# Side-chain swaps in a minibinder against CchlT

## The starting design

The starting design is a 93-residue helical minibinder directed at CchlT, a protein from Actinomycetes.

Target sequence: MLGVMTEVLFSRENGWIPRVIRENGELVLELGAGADANRDPRRFTLPISEAHLAVIRSDLVRHLLLWSAILPLCAAAGIRGPLDERAAVALLDPILLGAPAEVESFFQDIRWDVRRLVAQGADVELLGRGRLFAALGSATERADWSLVREYDANRGRAR

Starting binder: SKEKAKALKKRVRALLKFAEEAYPKYKDIYENSELTEEQRELVIKIIEALEKIIPIKKYILENPINPEILKLYKYAHDLEEQQFFFEDSLKAS

In silico complex, binder last:
């Protein structure tokens, strides 16, 4: 008797950023968003491709931009409603595979969560001007937690 | 490093401004709006999160970066993510 089989293929140190899993043989992006009836984050998944995973592994900026664009769709699902999966899947190619200028143009046509990008180190003024890659250019997974890791690494050293 | 500490504090200042703008808005919503039971619970949770987040971020900005401050930074970050989830759910309702 087989239960649900889940394998984490890629995650970032900041666990709020969506991760990639294989769930029952399917490659999916998994994130927590919104609140359920118990006020815990709801779990959302959407199917992705190997090409999408390759970009997510190598490009933190596009990973964060995708996250910011999916979150409004999760919010629209509310406490109990389903994710508009077709709308969410439609975000993947433009954001992950498009040229930077095309991505910035695409963001003018969609809703996205400025709060999450600022929390990840994005420059607020550049975001407001639509310069998304410049705004996130210095942002990295390590930048979000880098001081904690730096302090932890130095804790045992004589000074 | 000094540059990483300055970047972290710049980020904290921006997020504190968001929190300080949100707090009176949600207090007003709680006191002056007709809310369903589910909406009222979400507004309460948002307010409770902001009441913790704001003083923590002020404390972070008033002190040099050290391990205690970094732990508070991570704790406030988690509270902010919860606040954002509650806000998202409230707007959908």
């Amino acid at each position: 008797m087989l239960g649900v089989m889940t394998e984490v293929l890629f995650s970032r140190e900041n666990g709020w950023i969506p991760r990639v899993i294989r769930e029952n043989g399917e490659l999916v992006l998994e994130l927590g968003a919104g609140a359920d009836a118990n006020r815990d984050p709801r779990r959302f998944t959407l199917p992705i491709s190997e090409a999408h995973l390759a970009v997510i592994r190598s490009d933190l900026v596009r990973h964060l931009l995708l996250w910011s664009a999916i979150l409004p769709l999760c919010a629209a699902a509310g406490i109990r409603g389903p994710l508009d999966e077709r709308a969410a899947v439609a975000l993947l190619d433009p954001i992950l595979l498009g040229a930077p200028a095309e991505v910035e143009s695409f963001f003018q046509d969609i809703r996205w969560d400025v709060r999450r990008l600022v929390a990840q180190g994005a420059d607020v003024e550049l975001l407001g001007r639509g310069r998304l890659f410049a705004a996130l250019g210095s942002a990295t997974e390590r930048a979000d937690w880098s001081l904690v890791r730096e302090y932890d690494a130095n804790r045992g050293r004589a000074r | 490093s000094k540059e990483k500490a300055k970047a972290l504090k710049k980020r904290v200042r921006a997020l504190l401004k968001f929190a300080e703008e949100a707090y009176p808005k949600y207090k007003d919503i709680y006191e002056n709006s007709e809310l369903t039971e589910e909406q009222r619970e979400l507004v309460i949770k948002i307010i409770e999160a902001l009441e913790k987040i704001i003083p923590i971020k002020k404390y972070i900005l008033e002190n040099p970066i050290n391990p205690e401050i970094l732990k508070l930074y991570k704790y406030a970050h988690d509270l902010e993510e919860q606040q954002f989830f509650f806000e998202d759910s409230l707007k959908a309702s």

All structures and outcomes here are computed predictions, untested by experiment.

The binder's helix 3 runs along the target from Tyr151 and Trp145, past Trp16, to Arg115 and Arg116. Helix 1 lies against the target's Val118, Ala119 and Leu147, while helix 2 reaches its Arg39 and Ile79. Each mutant is built on the current lead, the best design so far, and compared with it.

## F84D

The binder's Phe84 packs against the target's Arg115 and Arg116. Grafting F84D onto the starting design is predicted to loosen its grip greatly. No reliable pose emerges. Although aspartate complements arginine in charge, it probably cannot replace the broad surface that a ring offers these side chains.

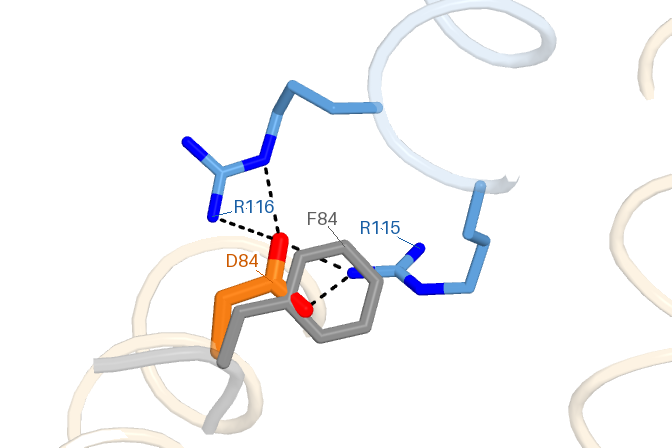
F84D beside the target's Arg115 and Arg116, with the old side chain gray, the new one orange and target residues blue. These views use one predicted model apiece and draw its polar contacts as dashes; the text counts only contacts that most of the models share.

## E38R/E81R

The binder's Glu38 rests on the target's Ile79, and Glu81 meets Trp16 and forms a salt bridge with Arg116. With both swaps present, the modelled hold is far weaker. The mutant has no dependable placement. Repulsion between the new Arg81 and the target's Arg116 is plausible, but either charge reversal could be responsible.

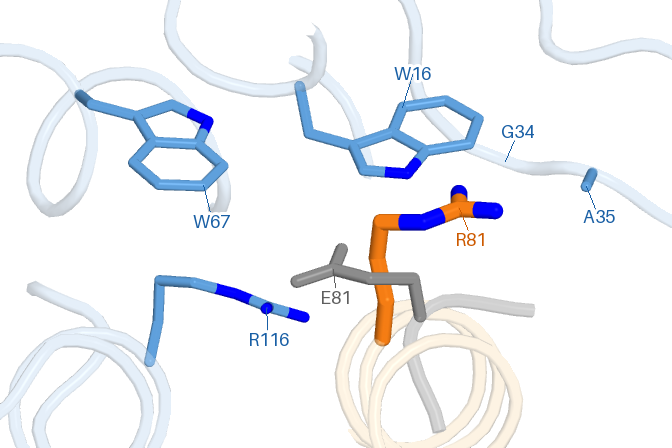
E81R with the target's Trp16, Trp67 and Arg116.

## L15R

Leu15, in the binder's helix 1, packs on the target's Val118 and Ala119. In this binder, L15R reduces predicted binding. The arginine only grazes Ala119, and the binder's Phe18 also leaves Val118, despite new contacts from helix 2. This nonpolar patch seems poorly suited to a charged group.

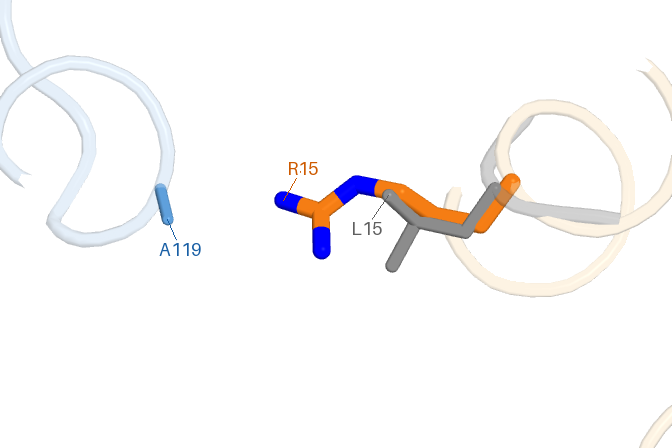
L15R near the target's Ala119, with the old binder superposed on the new pose.

## N66D/F86K

The binder's loop residue Asn66 brushes the target's Tyr151, and Phe86 lightly touches Ala35 and Arg39. The N66D/F86K mutant is computed to lower affinity sharply. Its position on the target becomes uncertain. Lysine near the target's Arg39 may be unfavorable, but such faint original contacts explain little, and the swaps are not separated.

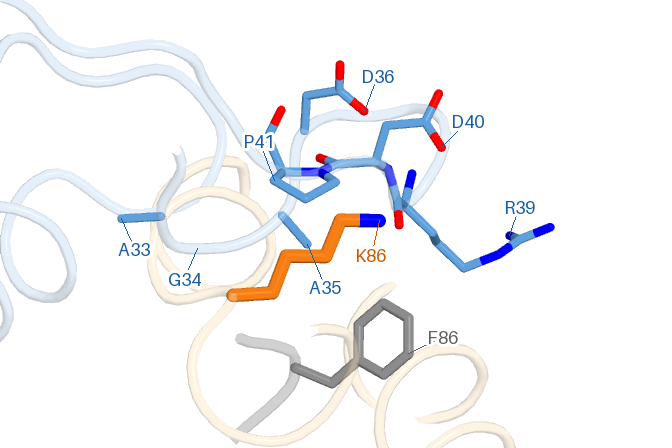
F86K near the target's Ala35 and Arg39, with the mutant placed in the earlier design's pose.

## R11A

The binder's Arg11 lies on the target's Gly121 and pairs with Asp144. Grafting R11A onto the current lead improves its predicted grip, and this mutant becomes the lead. Alanine hardly reaches Val118 and Gly121, but the binder's Lys4 and Lys10 gain salt bridges to the target's Glu141 and Glu125. Removing a long side chain may let helix 1 settle more favorably, outweighing the lost ion pair.

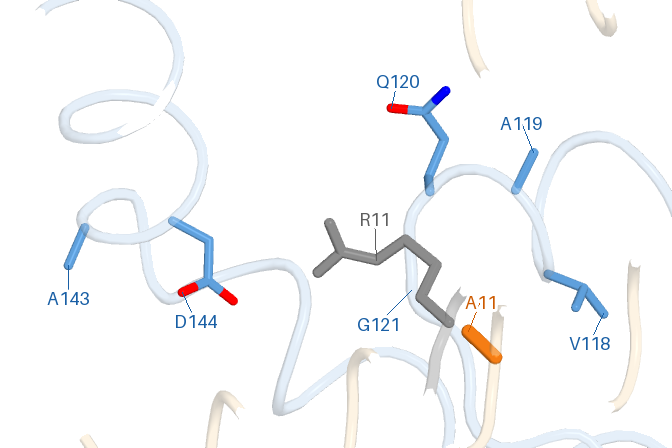
R11A with the target's Val118, Gly121 and Asp144.

## L15Y/F85H

The binder's Leu15 covers the target's Val118 and Ala119, while Phe85 touches Trp16, Gly32 to Gly34, Pro41 and Arg116. Provided both swaps are present, the hold is expected to loosen markedly. Tyr15 merely skims Val118, whereas His85 keeps part of the old packing and hydrogen-bonds to the Gly34 backbone. Salt bridges to the target's Glu125 and Arg80 disappear. Poor packing at position 15 would echo L15R, though histidine may also contribute.

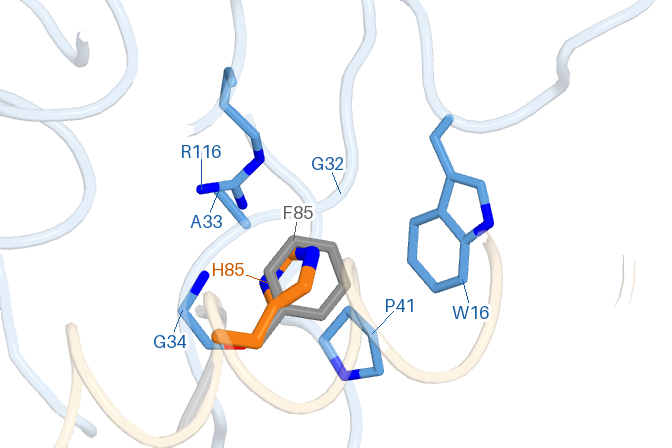
F85H with the target's Trp16, Ala33, Gly34 and Pro41.

## D78W

The binder's Asp78 packs against the target's Trp16 and hydrogen-bonds to it. Here D78W greatly reduces predicted binding. The new tryptophan finds no stable contact, and salt bridges from the binder's Lys4, Lys10 and Glu38 vanish. The site probably favors a small hydrogen-bond acceptor for the target's indole NH.

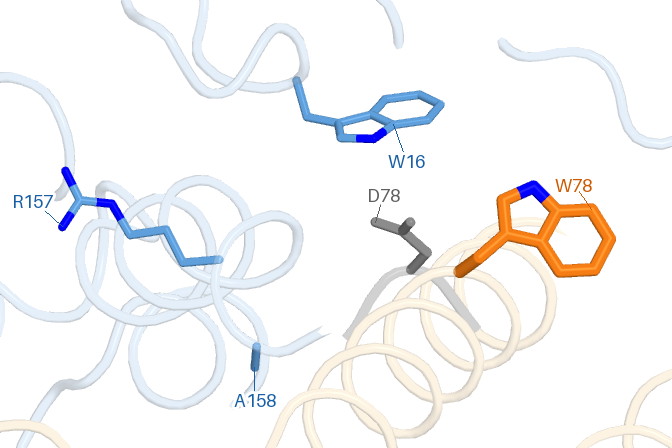
D78W with the target's Trp16, Arg157 and Ala158.

## Q82E/D88N

The binder's Gln82 just reaches the target's Trp16. Asp88 sits on Ala75, close to the like-charged Asp113, and forms salt bridges with Arg115 and Arg116. In the modelled complex, Q82E/D88N is a strongly affinity-reducing change. Glu82 remains marginal, and Asn88 retains only Ala75. Losing the arginine pairing is the likeliest cause, although D88N is not tested alone.

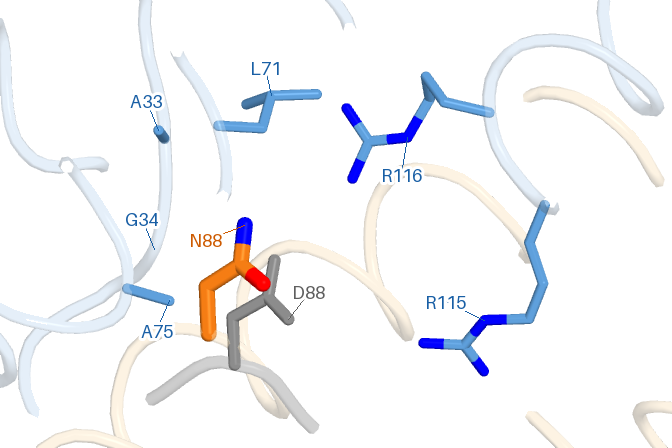
D88N with the target's Ala75, Arg115 and Arg116.

## E41H

Glu41, in the binder's helix 2, packs on the target's Arg39 and forms a salt bridge with it. E41H leaves the predicted grip about the same, and the lead stands. Histidine keeps the packing and supplies a hydrogen bond, suggesting that negative charge is dispensable here.

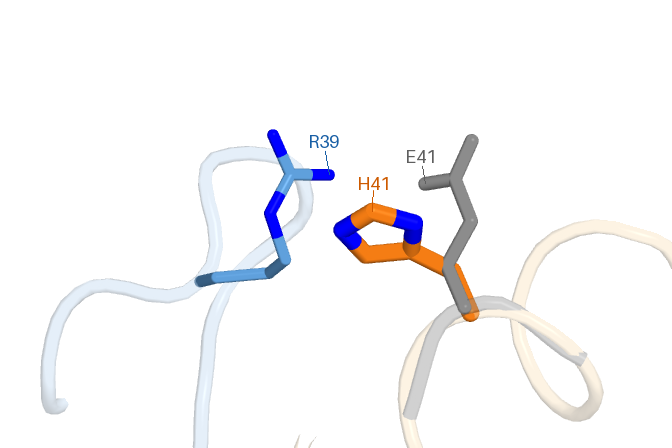
E41H beside the target's Arg39.

## A14M

The binder's Ala14 rests against the target's Val124. With A14M present, the computed hold loosens. Methionine gains no new partner, while contacts with the target's Glu125, Arg80 and Ala119 are lost elsewhere. Extra bulk may displace a helix that already fits closely.

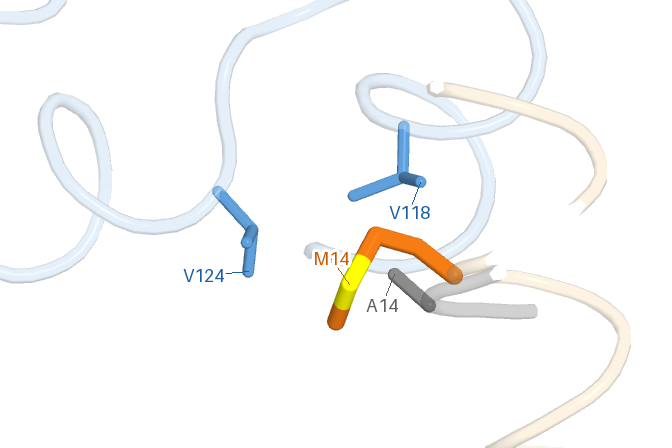
A14M with the target's Val118 and Val124.

## K74F

The binder's Lys74 initially touches the target's Trp145 and Val148, but has no persistent contact in the current lead. K74F reduces predicted binding. Phenylalanine packs on both residues, yet the binder's Lys4 loses its salt bridge to the target's Glu141. The local contacts do not explain the decline, and show that added hydrophobic packing need not help.

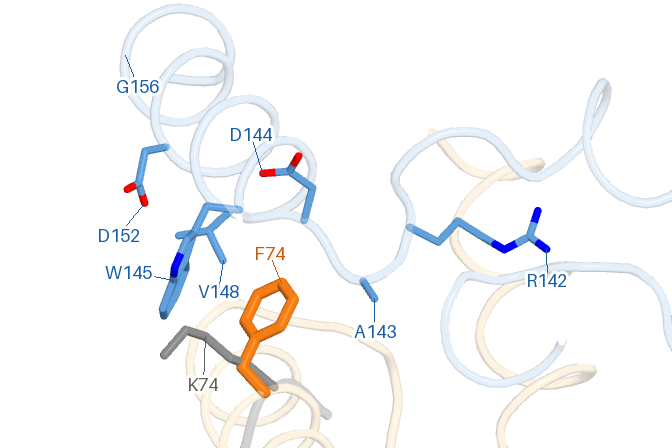
K74F with the target's Trp145 and Val148.

## A5V/F18W

The binder's Ala5 makes no lasting contact, and Phe18 packs on the target's Val118. A5V/F18W is predicted to enhance affinity, and becomes the current lead. Val5 stays off the interface, while Trp18 spans the target's Arg115, Val118 and Val124, and the binder's Tyr73 gains contact with Arg142. The larger ring plausibly covers this patch better, though a contribution from A5V cannot be excluded.

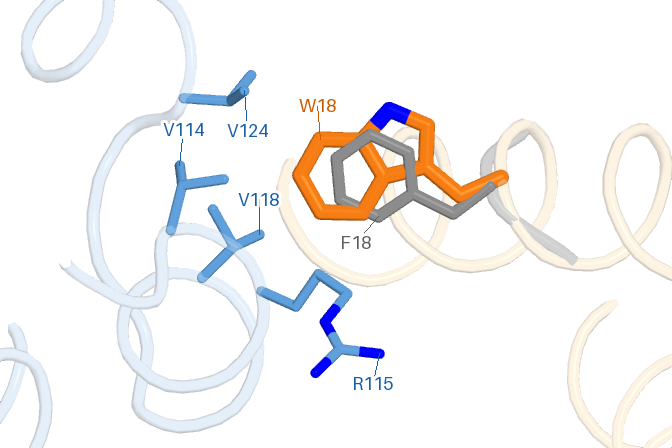
F18W with the target's Val114, Arg115, Val118 and Val124.

## F84W

The binder's Phe84 still lies on the target's Arg115 and Arg116. Grafting on F84W leaves the modelled grip essentially unchanged, and the swap is not kept. Tryptophan preserves both contacts and adds Ala119, but the binder's His77 loses Ala119 and Asp78 loses its packing on Trp16. These gains and losses may cancel.

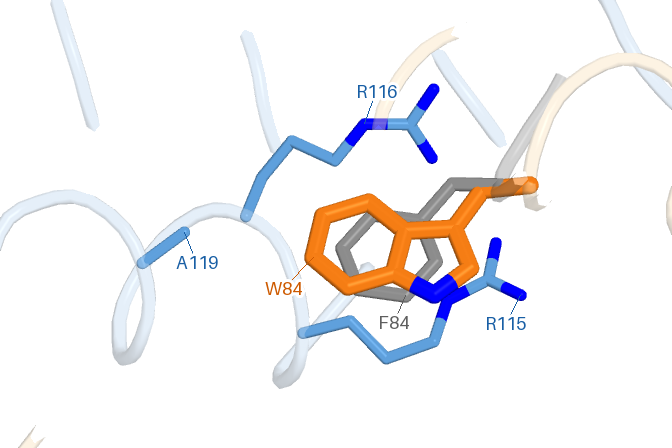
F84W with the target's Arg115, Arg116 and Ala119.

## P67N

Pro67, near the start of the binder's helix 3, now only brushes the target's Tyr151 and Arg155. With P67N, the hold is expected to weaken. Asparagine packs on Tyr151, but the binder's Tyr73 loses the target's Arg142. Proline may matter more for shaping the start of the helix than for direct contact.

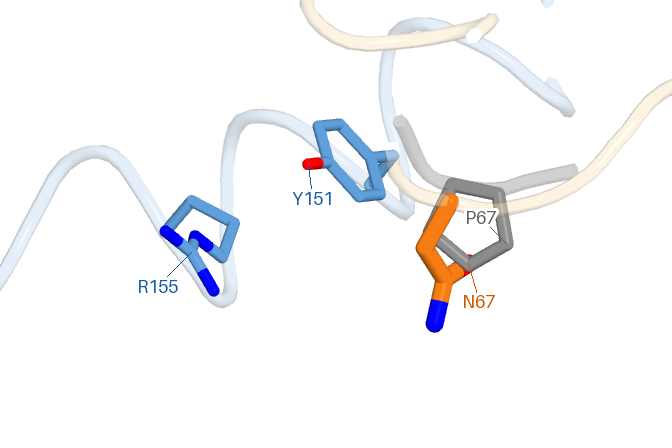
P67N with the target's Tyr151 and Arg155.

## E80W

The binder's Glu80 makes only glancing contact with the target's Ala119. In this binder, E80W cuts predicted binding severely. Tryptophan finds no consistent partner; elsewhere, the binder's Ala11 settles on the target's Gly121 and Lys74 loses contact with Val148. These small shifts do not account for so large a drop.

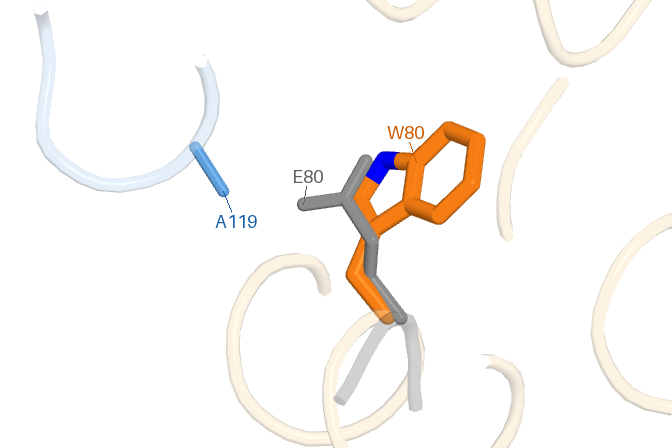
E80W near the target's Ala119.

## E41M/F84Y

The binder's Glu41 pairs with the target's Arg39, and Phe84 packs on Arg115 and Arg116. E41M/F84Y is computed to be roughly affinity-neutral, so the lead is retained. Methionine lies on Arg39 without a salt bridge, and tyrosine keeps the phenylalanine's contacts. This fits the earlier suggestions that position 41 is tolerant and position 84 accepts different aromatic rings.

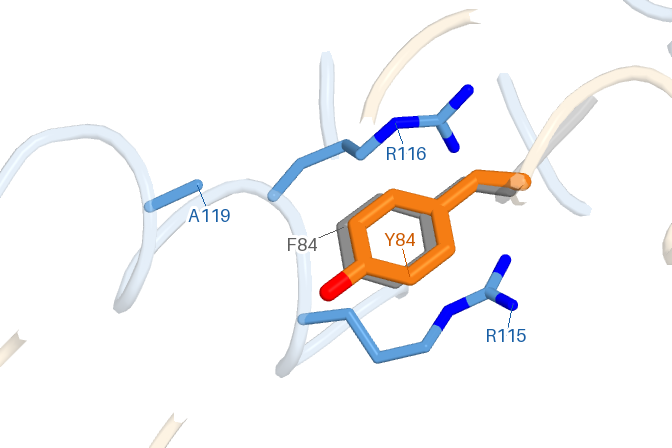
F84Y with the target's Arg115, Arg116 and Ala119.

## D78P

Asp78 of the binder's helix 3 is hydrogen-bonded to the target's Trp16. Grafting D78P onto the lead loosens its predicted grip drastically. No credible pose is found. Like tryptophan, proline removes the side-chain acceptor, and it probably also distorts the helix.

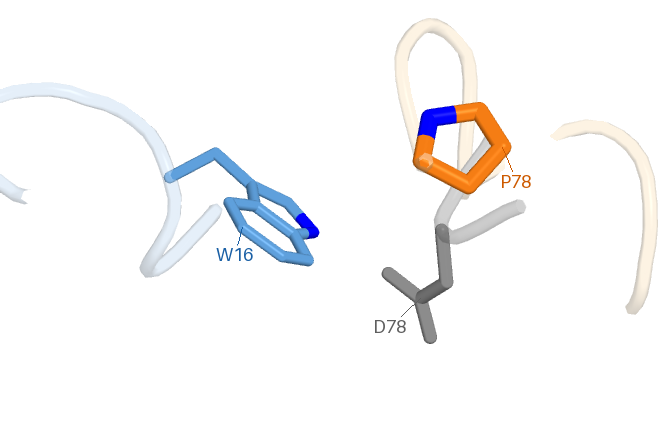
D78P near the target's Trp16, with the mutant placed in the earlier design's pose.

## F85N

In the current lead, the binder's Phe85 packs on the target's Trp16, Ala33, Gly34 and Pro41. Provided F85N is present, the hold is predicted to tighten, and this mutant takes the lead. Asparagine gives up Trp16 and Pro41, keeps Ala33 and Gly34, and hydrogen-bonds to Arg116, while the binder's Asp78 loses its packing on Trp16. A compact amide may suit the exposed backbone and arginine here better than a ring. Histidine, tried only alongside L15Y, offers no clean comparison.

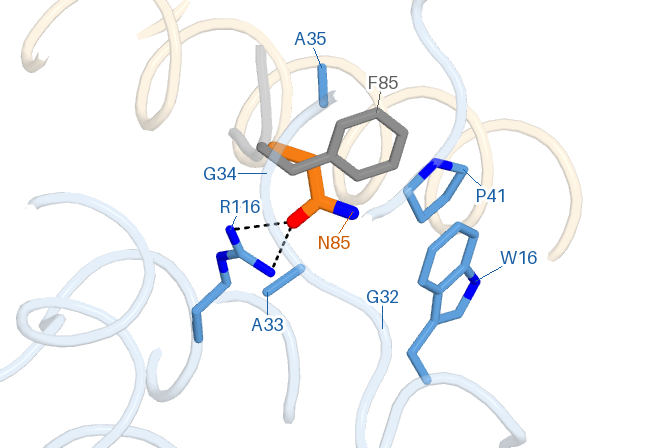
F85N with the target's Trp16, Ala33, Gly34, Pro41 and Arg116.

## The resulting design

The best design carries A5V/R11A/F18W/F85N. It is predicted to bind far better than the starting design, with a confidently modelled interface.

Final binder: SKEKVKALKKAVRALLKWAEEAYPKYKDIYENSELTEEQRELVIKIIEALEKIIPIKKYILENPINPEILKLYKYAHDLEEQQFNFEDSLKAS

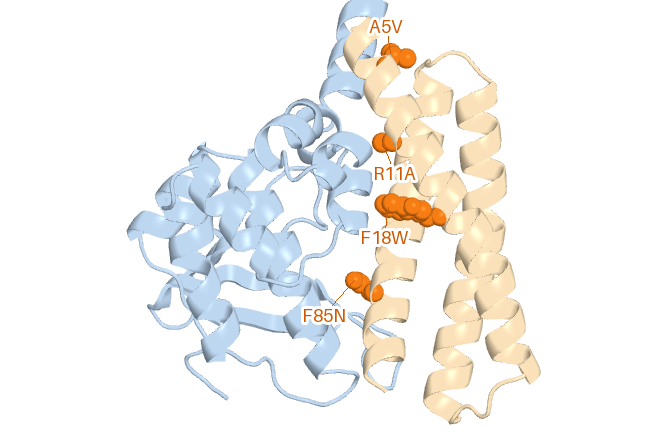
The whole final complex, with the target pale blue, the binder pale orange and side chains that differ from the start as orange spheres.

## What CchlT wants from a binder

Around the target's Arg115 and Arg116, the predictions favor a mixture of packing and polar contacts from helix 3: an aromatic ring at binder position 84 and asparagine at 85. Acidic residues at 81 and 88 also appear worth keeping, though that evidence comes from paired swaps. The target's Trp16 appears to want a small acceptor, such as aspartate, at binder position 78.

On the patch formed by the target's Val118, Ala119 and Val124, the predictions favor small residues at binder positions 11 and 14, leucine at 15 and, as tested together with A5V, tryptophan at 18. The binder's Lys4 and Lys10 meet nearby acidic target residues, while Leu70, Tyr73 and His77 cover the region around the target's Trp145 and Val148. Binder position 41, facing the target's Arg39, tolerates varied chemistry.

The predictions argue against aspartate at binder position 84, arginine at 15, proline at 78, asparagine in place of Pro67, and added bulk at 14, 74, 78 or 80. A new local contact seems worthwhile only when the rest of the interface stays well seated.